# Design review: a minibinder for a DUF386 domain-containing protein

The target is a DUF386 domain-containing protein from Lentisphaerota.

Target sequence: MIYDNWENLIKYSALMPDAIAVIEKFMAAVTAETPSGSYPLIGNEVKASVFDSKTNPLEKGVFEIHRQYMDLQTMLIGEEINYCRVTSNGLKPTMEFDVEKDYQLFGVDLSGAAKLLLKRNCFVIYFPEEAHLTSSTVNGESQTIKKIVFKIRYQN

Starting binder sequence: MKKEEKLAKIERLISKANEKLEKKIEELKKVKNGNKKKAKDIIEDILIIITVAIIGVGLILKEIKEEQ

This is the structural model for those sequences.
Amino acid sequence: MIYDNWENLIKYSALMPDAIAVIEKFMAAVTAETPSGSYPLIGNEVKASVFDSKTNPLEKGVFEIHRQYMDLQTMLIGEEINYCRVTSNGLKPTMEFDVEKDYQLFGVDLSGAAKLLLKRNCFVIYFPEEAHLTSSTVNGESQTIKKIVFKIRYQN
Amino acid sequence: MKKEEKLAKIERLISKANEKLEKKIEELKKVKNGNKKKAKDIIEDILIIITVAIIGVGLILKEIKEEQ
């Protein structure tokens, strides 16, 4: 898991240079008017998803993992709390892993979880198998958000 | 959202994309001859602005079509 200020994104270019380059260009191109939906960027390697939604109370949250793709998450509008764990170990799965959609869901257990504030000036990268619970309320108040999730194909 | 509101959103999307494109075109005009790397980078910026706008308009038009 990488959590950093947006201005530091360039420091991670050696990990995924084509992905980081197109992500920076996508963020410069989007506006508040960009509708929610899927924006393919590099074939099956990089895709952006734009979400218009609201933050949720923690009790409505679920942990999830991916295996084929990494997430790079940031906000265009508003803020949210993310909880993340190094692995899904000790979490109770609520479904079998979905190979087609590349995810598995788990029940909430915050033991050993990191708490992150996600907003426009920062980003988080979740690697495969890192369990994350996203879009939780900040200070208990639901707010309207515009969130961007990049899916980046993971090698090995 | 009403059809008229969705069409107004398309107009704003196109207007904002045009503002970004005008700035990038001016940057491209200022690139010195022979600086192919800088020119390529700006052209890629232009292409992504167009792509985001086209997909965005397409998504709104699909919403309008589905409500017919």

All structures and effects on binding described here are computed predictions, not laboratory measurements.

## Trial 1: L13R

Leu13, in the binder's first helix, rests against Pro35 in a target loop. With arginine in its place, predicted binding is far weaker. The model cannot place the variant with confidence, so there are no new contacts to interpret. A long, charged side chain is probably a poor partner for the nonpolar proline ring. The starting design remains the incumbent.

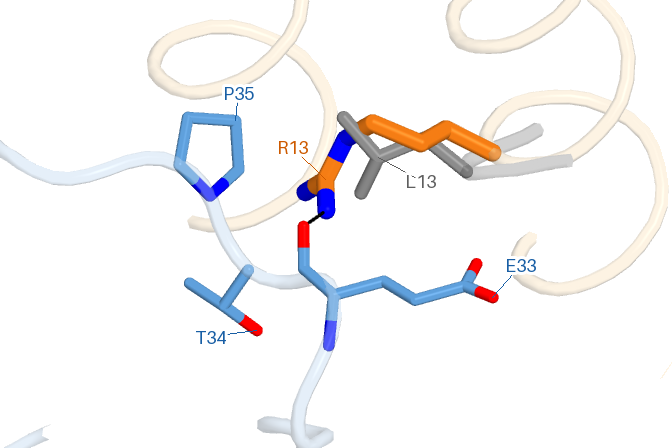
L13R beside target Glu33, Thr34 and Pro35, with the old side chain in gray, the new one in orange and target residues in blue. Dashes in these pictures mark polar contacts in a single prediction; the text goes by what most predictions agree on, which may be fewer bonds.

## Trial 2: K9Y

The binder's Lys9, one turn earlier, lies against target Glu33. Tyrosine leaves predicted binding about the same and is not kept. It maintains the contact and adds a hydrogen bond to the Glu33 backbone, while binder Lys16 gains a salt bridge to that glutamate. Other contacts fall away, including that of binder Val52 with target Ala29, so gains and losses may cancel.

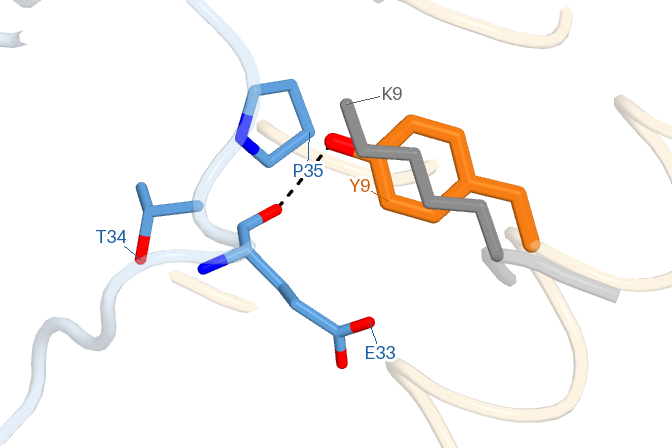
K9Y with target Glu33, Thr34 and Pro35.

## Trial 3: L13Y

Tyrosine replaces the binder leucine that touches target Pro35. By the model, this variant is much less likely to bind, and it is dropped. The ring spreads across target Glu33, Thr34 and Pro35, but binder Arg12 no longer lies against Glu33, and binder Val52 trades target Ala29 for Tyr39. The bulky ring may be shifting the binder's seat on the target.

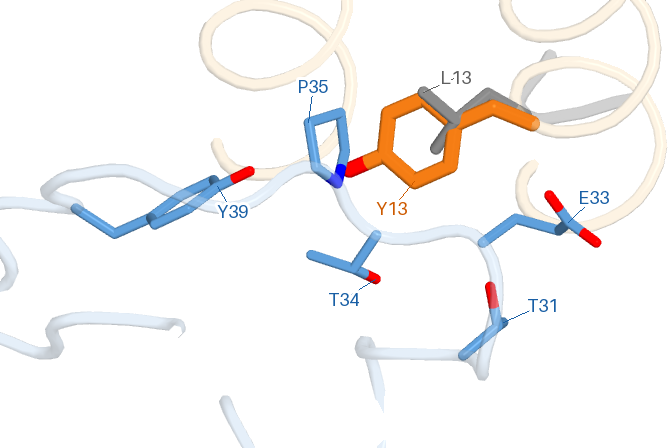
L13Y among target Thr31, Glu33, Thr34, Pro35 and Tyr39.

## Trial 4: D45S

Asp45, in the binder's second helix, forms a salt bridge with Lys25 on a target helix. Predicted binding is stronger with serine, and D45S becomes the incumbent.

Ser45 still touches Lys25, and binder Glu44 picks up a salt bridge to it. Binder Asp41 keeps its own salt bridge but loses a backbone hydrogen bond to the lysine. The binder's Asp41, Glu44 and Asp45 had clustered negative charge around a single positive one, so removing an acid plausibly eases repulsion while leaving Lys25 paired.

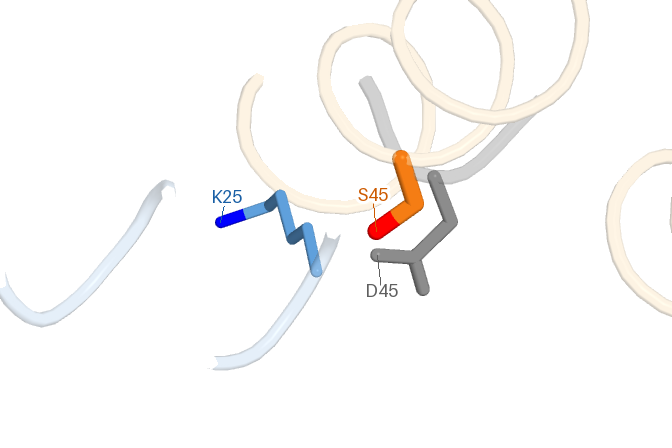
D45S next to target Lys25.

## Trial 5: G56S

Gly56, in the second helix, only grazes target Pro35 and Tyr39. Serine makes no appreciable difference to predicted binding, so the incumbent stands. The new side chain meets Pro35 and hydrogen-bonds to Tyr39, but binder Leu13 loses Pro35 and binder Lys16 loses target Thr31. Filling this space seems to exchange contacts between the two binder helices without a net benefit.

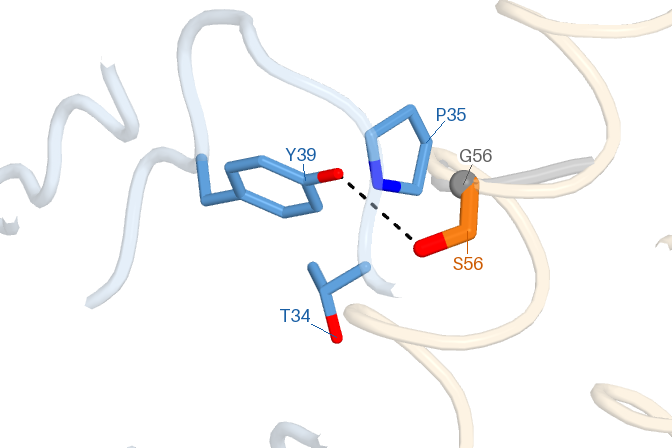
G56S with target Thr34, Pro35 and Tyr39.

## Trial 6: I48V

The binder's Ile48 sits against Val22 and Lys25 on the target helix. With valine, the design is about as likely to bind, by the model, and the mutation is set aside. Val48 touches Lys25 and Phe26 but no longer Val22. A slightly smaller nonpolar side chain apparently covers this patch adequately.

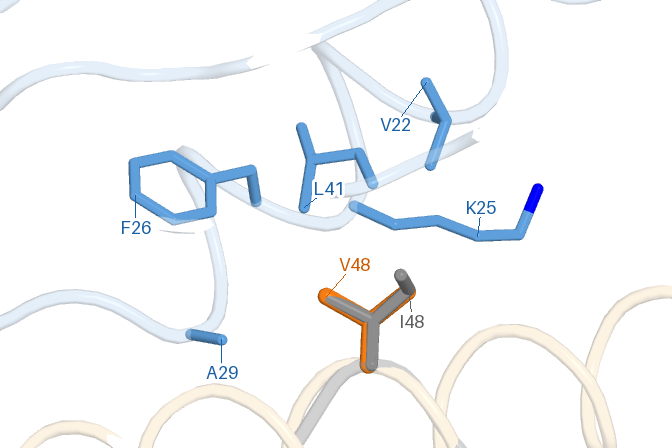
I48V among target Val22, Lys25, Phe26, Ala29 and Leu41.

## Trial 7: L13Y

Tyrosine is now tried on the D45S background, where binder Leu13 touches target Glu33 and Pro35. Predicted binding is again far weaker, and the leucine stays. Tyr13 spans Glu33, Thr34 and Pro35 as before. Binder Lys16 reaches Glu33, but binder Lys9 and Arg12 lose it, salt bridge included. The repeated result suggests that the ring disturbs the fit against this loop with either residue at position 45.

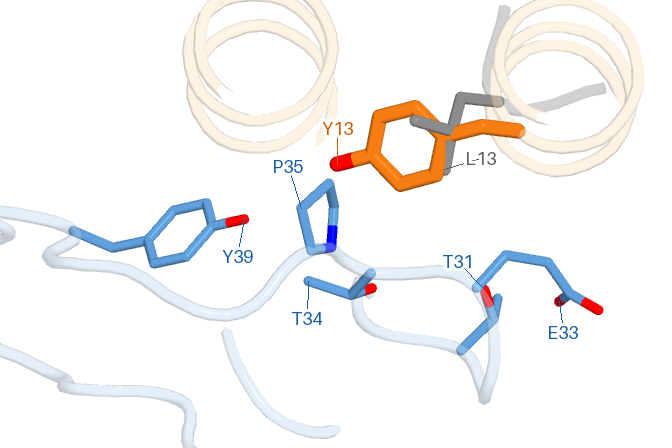
L13Y on the D45S background, with target Thr31, Glu33, Thr34, Pro35 and Tyr39.

## Trial 8: E44R

In the incumbent, binder Glu44 lies along target Lys25 and forms a salt bridge with it. Reversing the charge leaves predicted binding essentially unchanged, and arginine is not adopted. Arg44 pairs with target Asp18 and touches Val22 and Lys25. The new contacts may offset the cost of placing a positive charge near the lysine, and the original salt bridge appears replaceable.

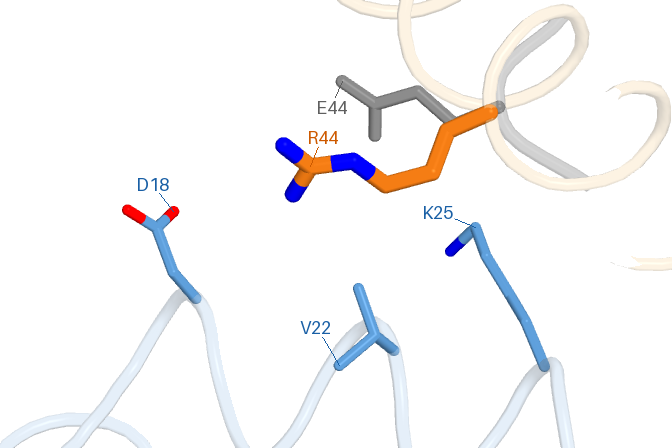
E44R with target Asp18, Val22 and Lys25.

## Trial 9: L13I

Binder Leu13, in contact with target Glu33 and Pro35, becomes its isomer isoleucine. The model finds the variant about as likely to bind, so the incumbent is retained. Ile13 holds Pro35 but not Glu33, and binder Lys16 slips off target Thr31. Alongside the arginine and tyrosine results, this suggests that leucine's size and nonpolar character matter more than its exact branching.

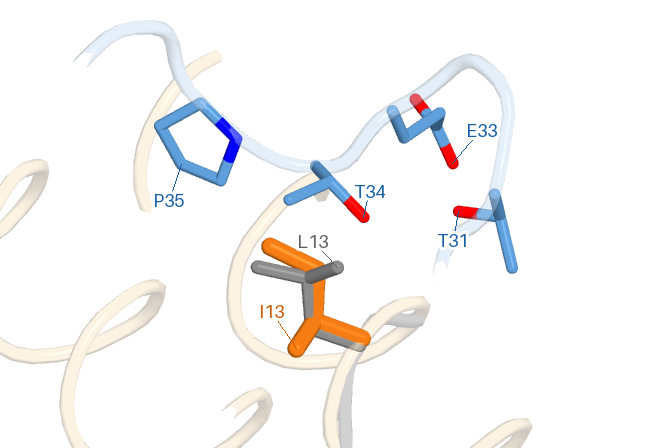
L13I with target Thr31, Glu33, Thr34 and Pro35.

## Trial 10: D41Y

The binder's Asp41 makes a salt bridge with target Lys25. Predicted binding holds level with tyrosine, which is not carried forward. Tyr41 leans on Lys25 and hydrogen-bonds to target Glu24, while binder Ser45 loses its touch on the lysine. These new interactions may roughly compensate for the missing charge pair.

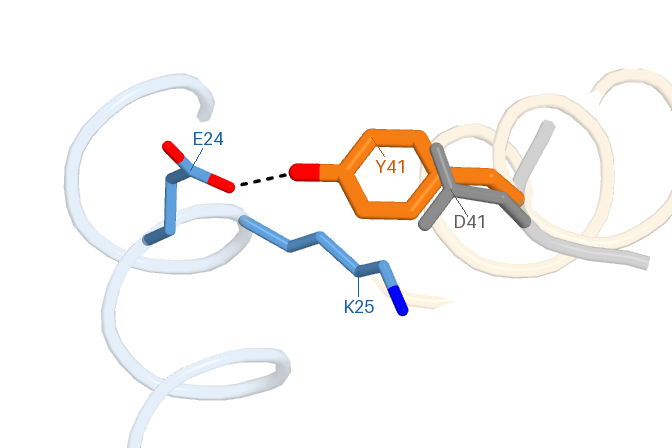
D41Y beside target Glu24 and Lys25.

## Trial 11: L13K

Lysine takes the place of binder Leu13 next to target Glu33 and Pro35. The result is much less likely to bind, by the model, and is discarded. Lys13 touches Pro35 but forms no salt bridge with Glu33. Binder Arg12 no longer rests on Glu33, binder Lys16 loses target Thr31, and contacts along the second helix shuffle. As with arginine, the likely problem is a long, charged side chain where a compact nonpolar one fits.

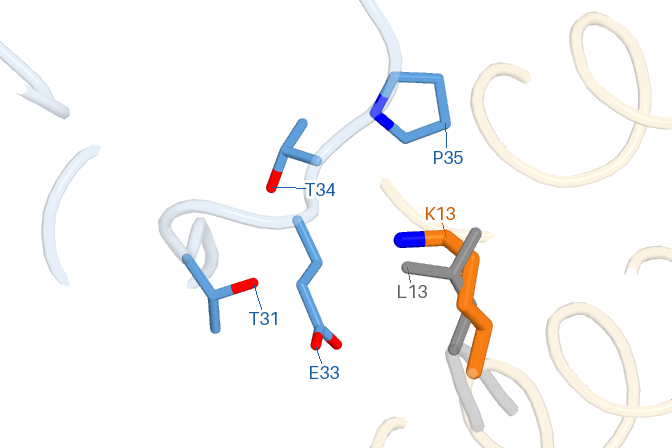
L13K with target Thr31, Glu33, Thr34 and Pro35.

## Trial 12: L59Q

Leu59, late in the binder's second helix, touches target Pro35 and the strand residue Tyr39. Glutamine produces no clear change in predicted binding, and the incumbent stays. Gln59 keeps Pro35 and gives up Tyr39, while binder Glu44 gains contact with target Val22. Position 59 may be exposed enough to accommodate a polar group.

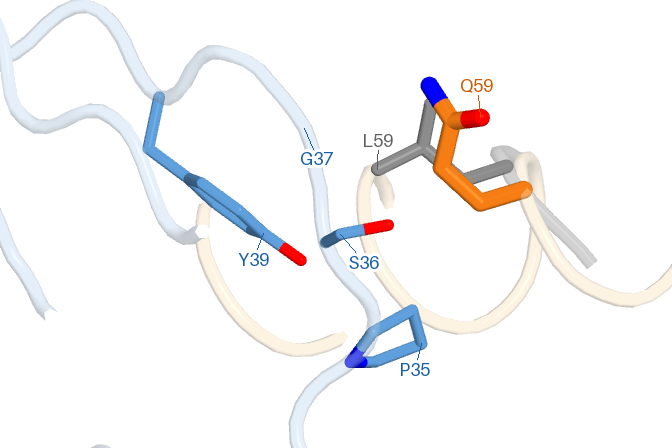
L59Q with target Pro35, Ser36, Gly37 and Tyr39.

## Trial 13: I48M

Methionine replaces binder Ile48, which contacts target Val22 and Lys25. Predicted binding is comparable, so the mutation is not taken up. Met48 touches Lys25 and Phe26 and reaches target Leu41, but leaves Val22. Binder Lys9 and Ser45 also lose their contacts with target Glu33 and Lys25, respectively. The flexible, nonpolar chain seems to adapt to the patch without improving on isoleucine.

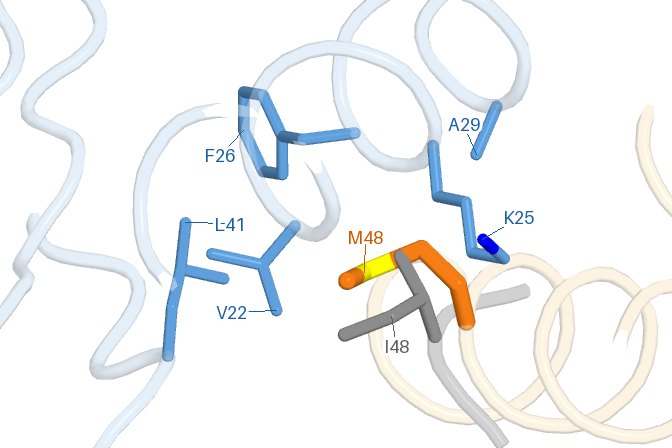
I48M among target Val22, Lys25, Phe26, Ala29 and Leu41.

## Trial 14: V52E

Val52, midway along the binder's second helix, nestles against target Phe26 and Ala29. Glutamate makes the design far less likely to bind, by the model, and valine is retained. No reliable binding arrangement emerges for the variant. The probable cause is the cost of stripping water from a carboxylate to set it against nonpolar residues that cannot balance its charge.

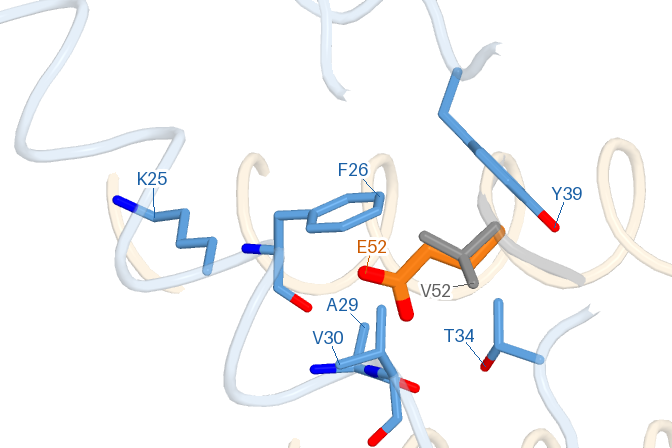
V52E laid onto the earlier design's pose, with target Lys25, Phe26, Ala29, Val30, Thr34 and Tyr39.

## Trial 15: I48Y

Binder Ile48, against target Val22 and Lys25, is changed to tyrosine. Predicted binding is much weaker, leaving the incumbent in place. Tyr48 touches the same residues, but binder Glu44 loses Lys25 altogether and binder Lys9 loses target Glu33. New contacts include a hydrogen bond from binder Ser45 to Lys25. The contacts alone do not explain so large a drop. Since valine and methionine are tolerated, the rigid ring and its hydroxyl may simply fit poorly.

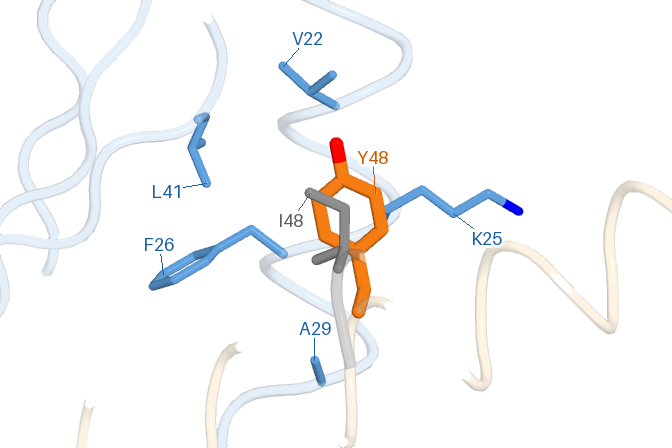
I48Y among target Val22, Lys25, Phe26, Ala29 and Leu41.

## Trial 16: E44L

Leucine replaces binder Glu44, which touches target Lys25 and forms a salt bridge with it. By the model, this variant is more likely to bind, and it becomes the incumbent.

Leu44 lies against target Val22 and Lys25, while binder Asp41 still pairs with the lysine's charge. Leucine probably suits the nonpolar surface formed by the valine and the lysine's hydrocarbon stem. Arginine reached both without a predicted gain, which suggests that the benefit depends on covering them with a nonpolar side chain.

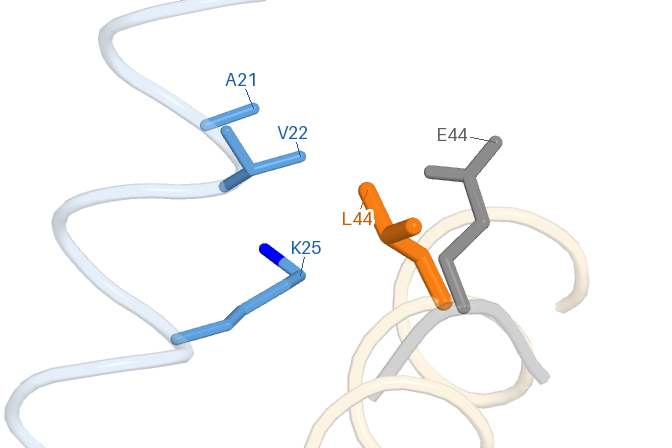
E44L with target Ala21, Val22 and Lys25.

## The resulting design

The best design carries E44L/D45S. Its predicted binding is far stronger than that of the starting design, and the model is confident in its interface.

Final binder sequence: MKKEEKLAKIERLISKANEKLEKKIEELKKVKNGNKKKAKDIILSILIIITVAIIGVGLILKEIKEEQ

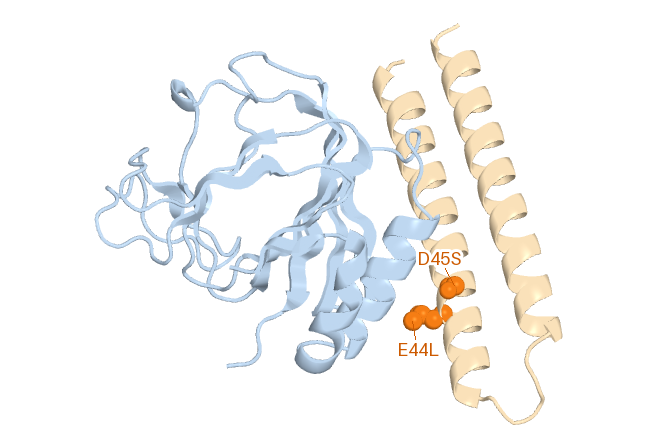
The whole final complex, with the target in pale blue, the binder in pale orange and the side chains changed by E44L/D45S as orange spheres.

## What the target wants from a binder

The predictions favor nonpolar coverage of the target helix at Val22, Lys25, Phe26 and Ala29, supplied by binder Leu44, Ile48 and Val52. Position 48 accepts valine or methionine but not tyrosine, and position 52 fares badly with glutamate. Around target Lys25, the model prefers fewer acids: serine at 45 and leucine at 44, with Asp41 providing a salt bridge that tyrosine can replace.

At target Pro35, the predictions favor leucine or isoleucine at binder position 13 and strongly disfavor arginine, lysine and tyrosine. Binder Ile55, Leu59 and Ile60 extend the nonpolar contact over target Pro35 and Tyr39; of these, only 59 is varied, and it tolerates glutamine. The first helix also brings Lys9 and Arg12 to target Glu33, Lys16 to Thr31, and Lys20 to the backbone of Ala28 and Ala29.

New hydrogen bonds from binder positions 9, 41 and 56 bring no predicted gain. Overall, the model favors well-fitted aliphatic side chains at positions 13, 44, 48 and 52, with aromatic bulk kept away from 13 and 48 and charge kept away from 13 and 52.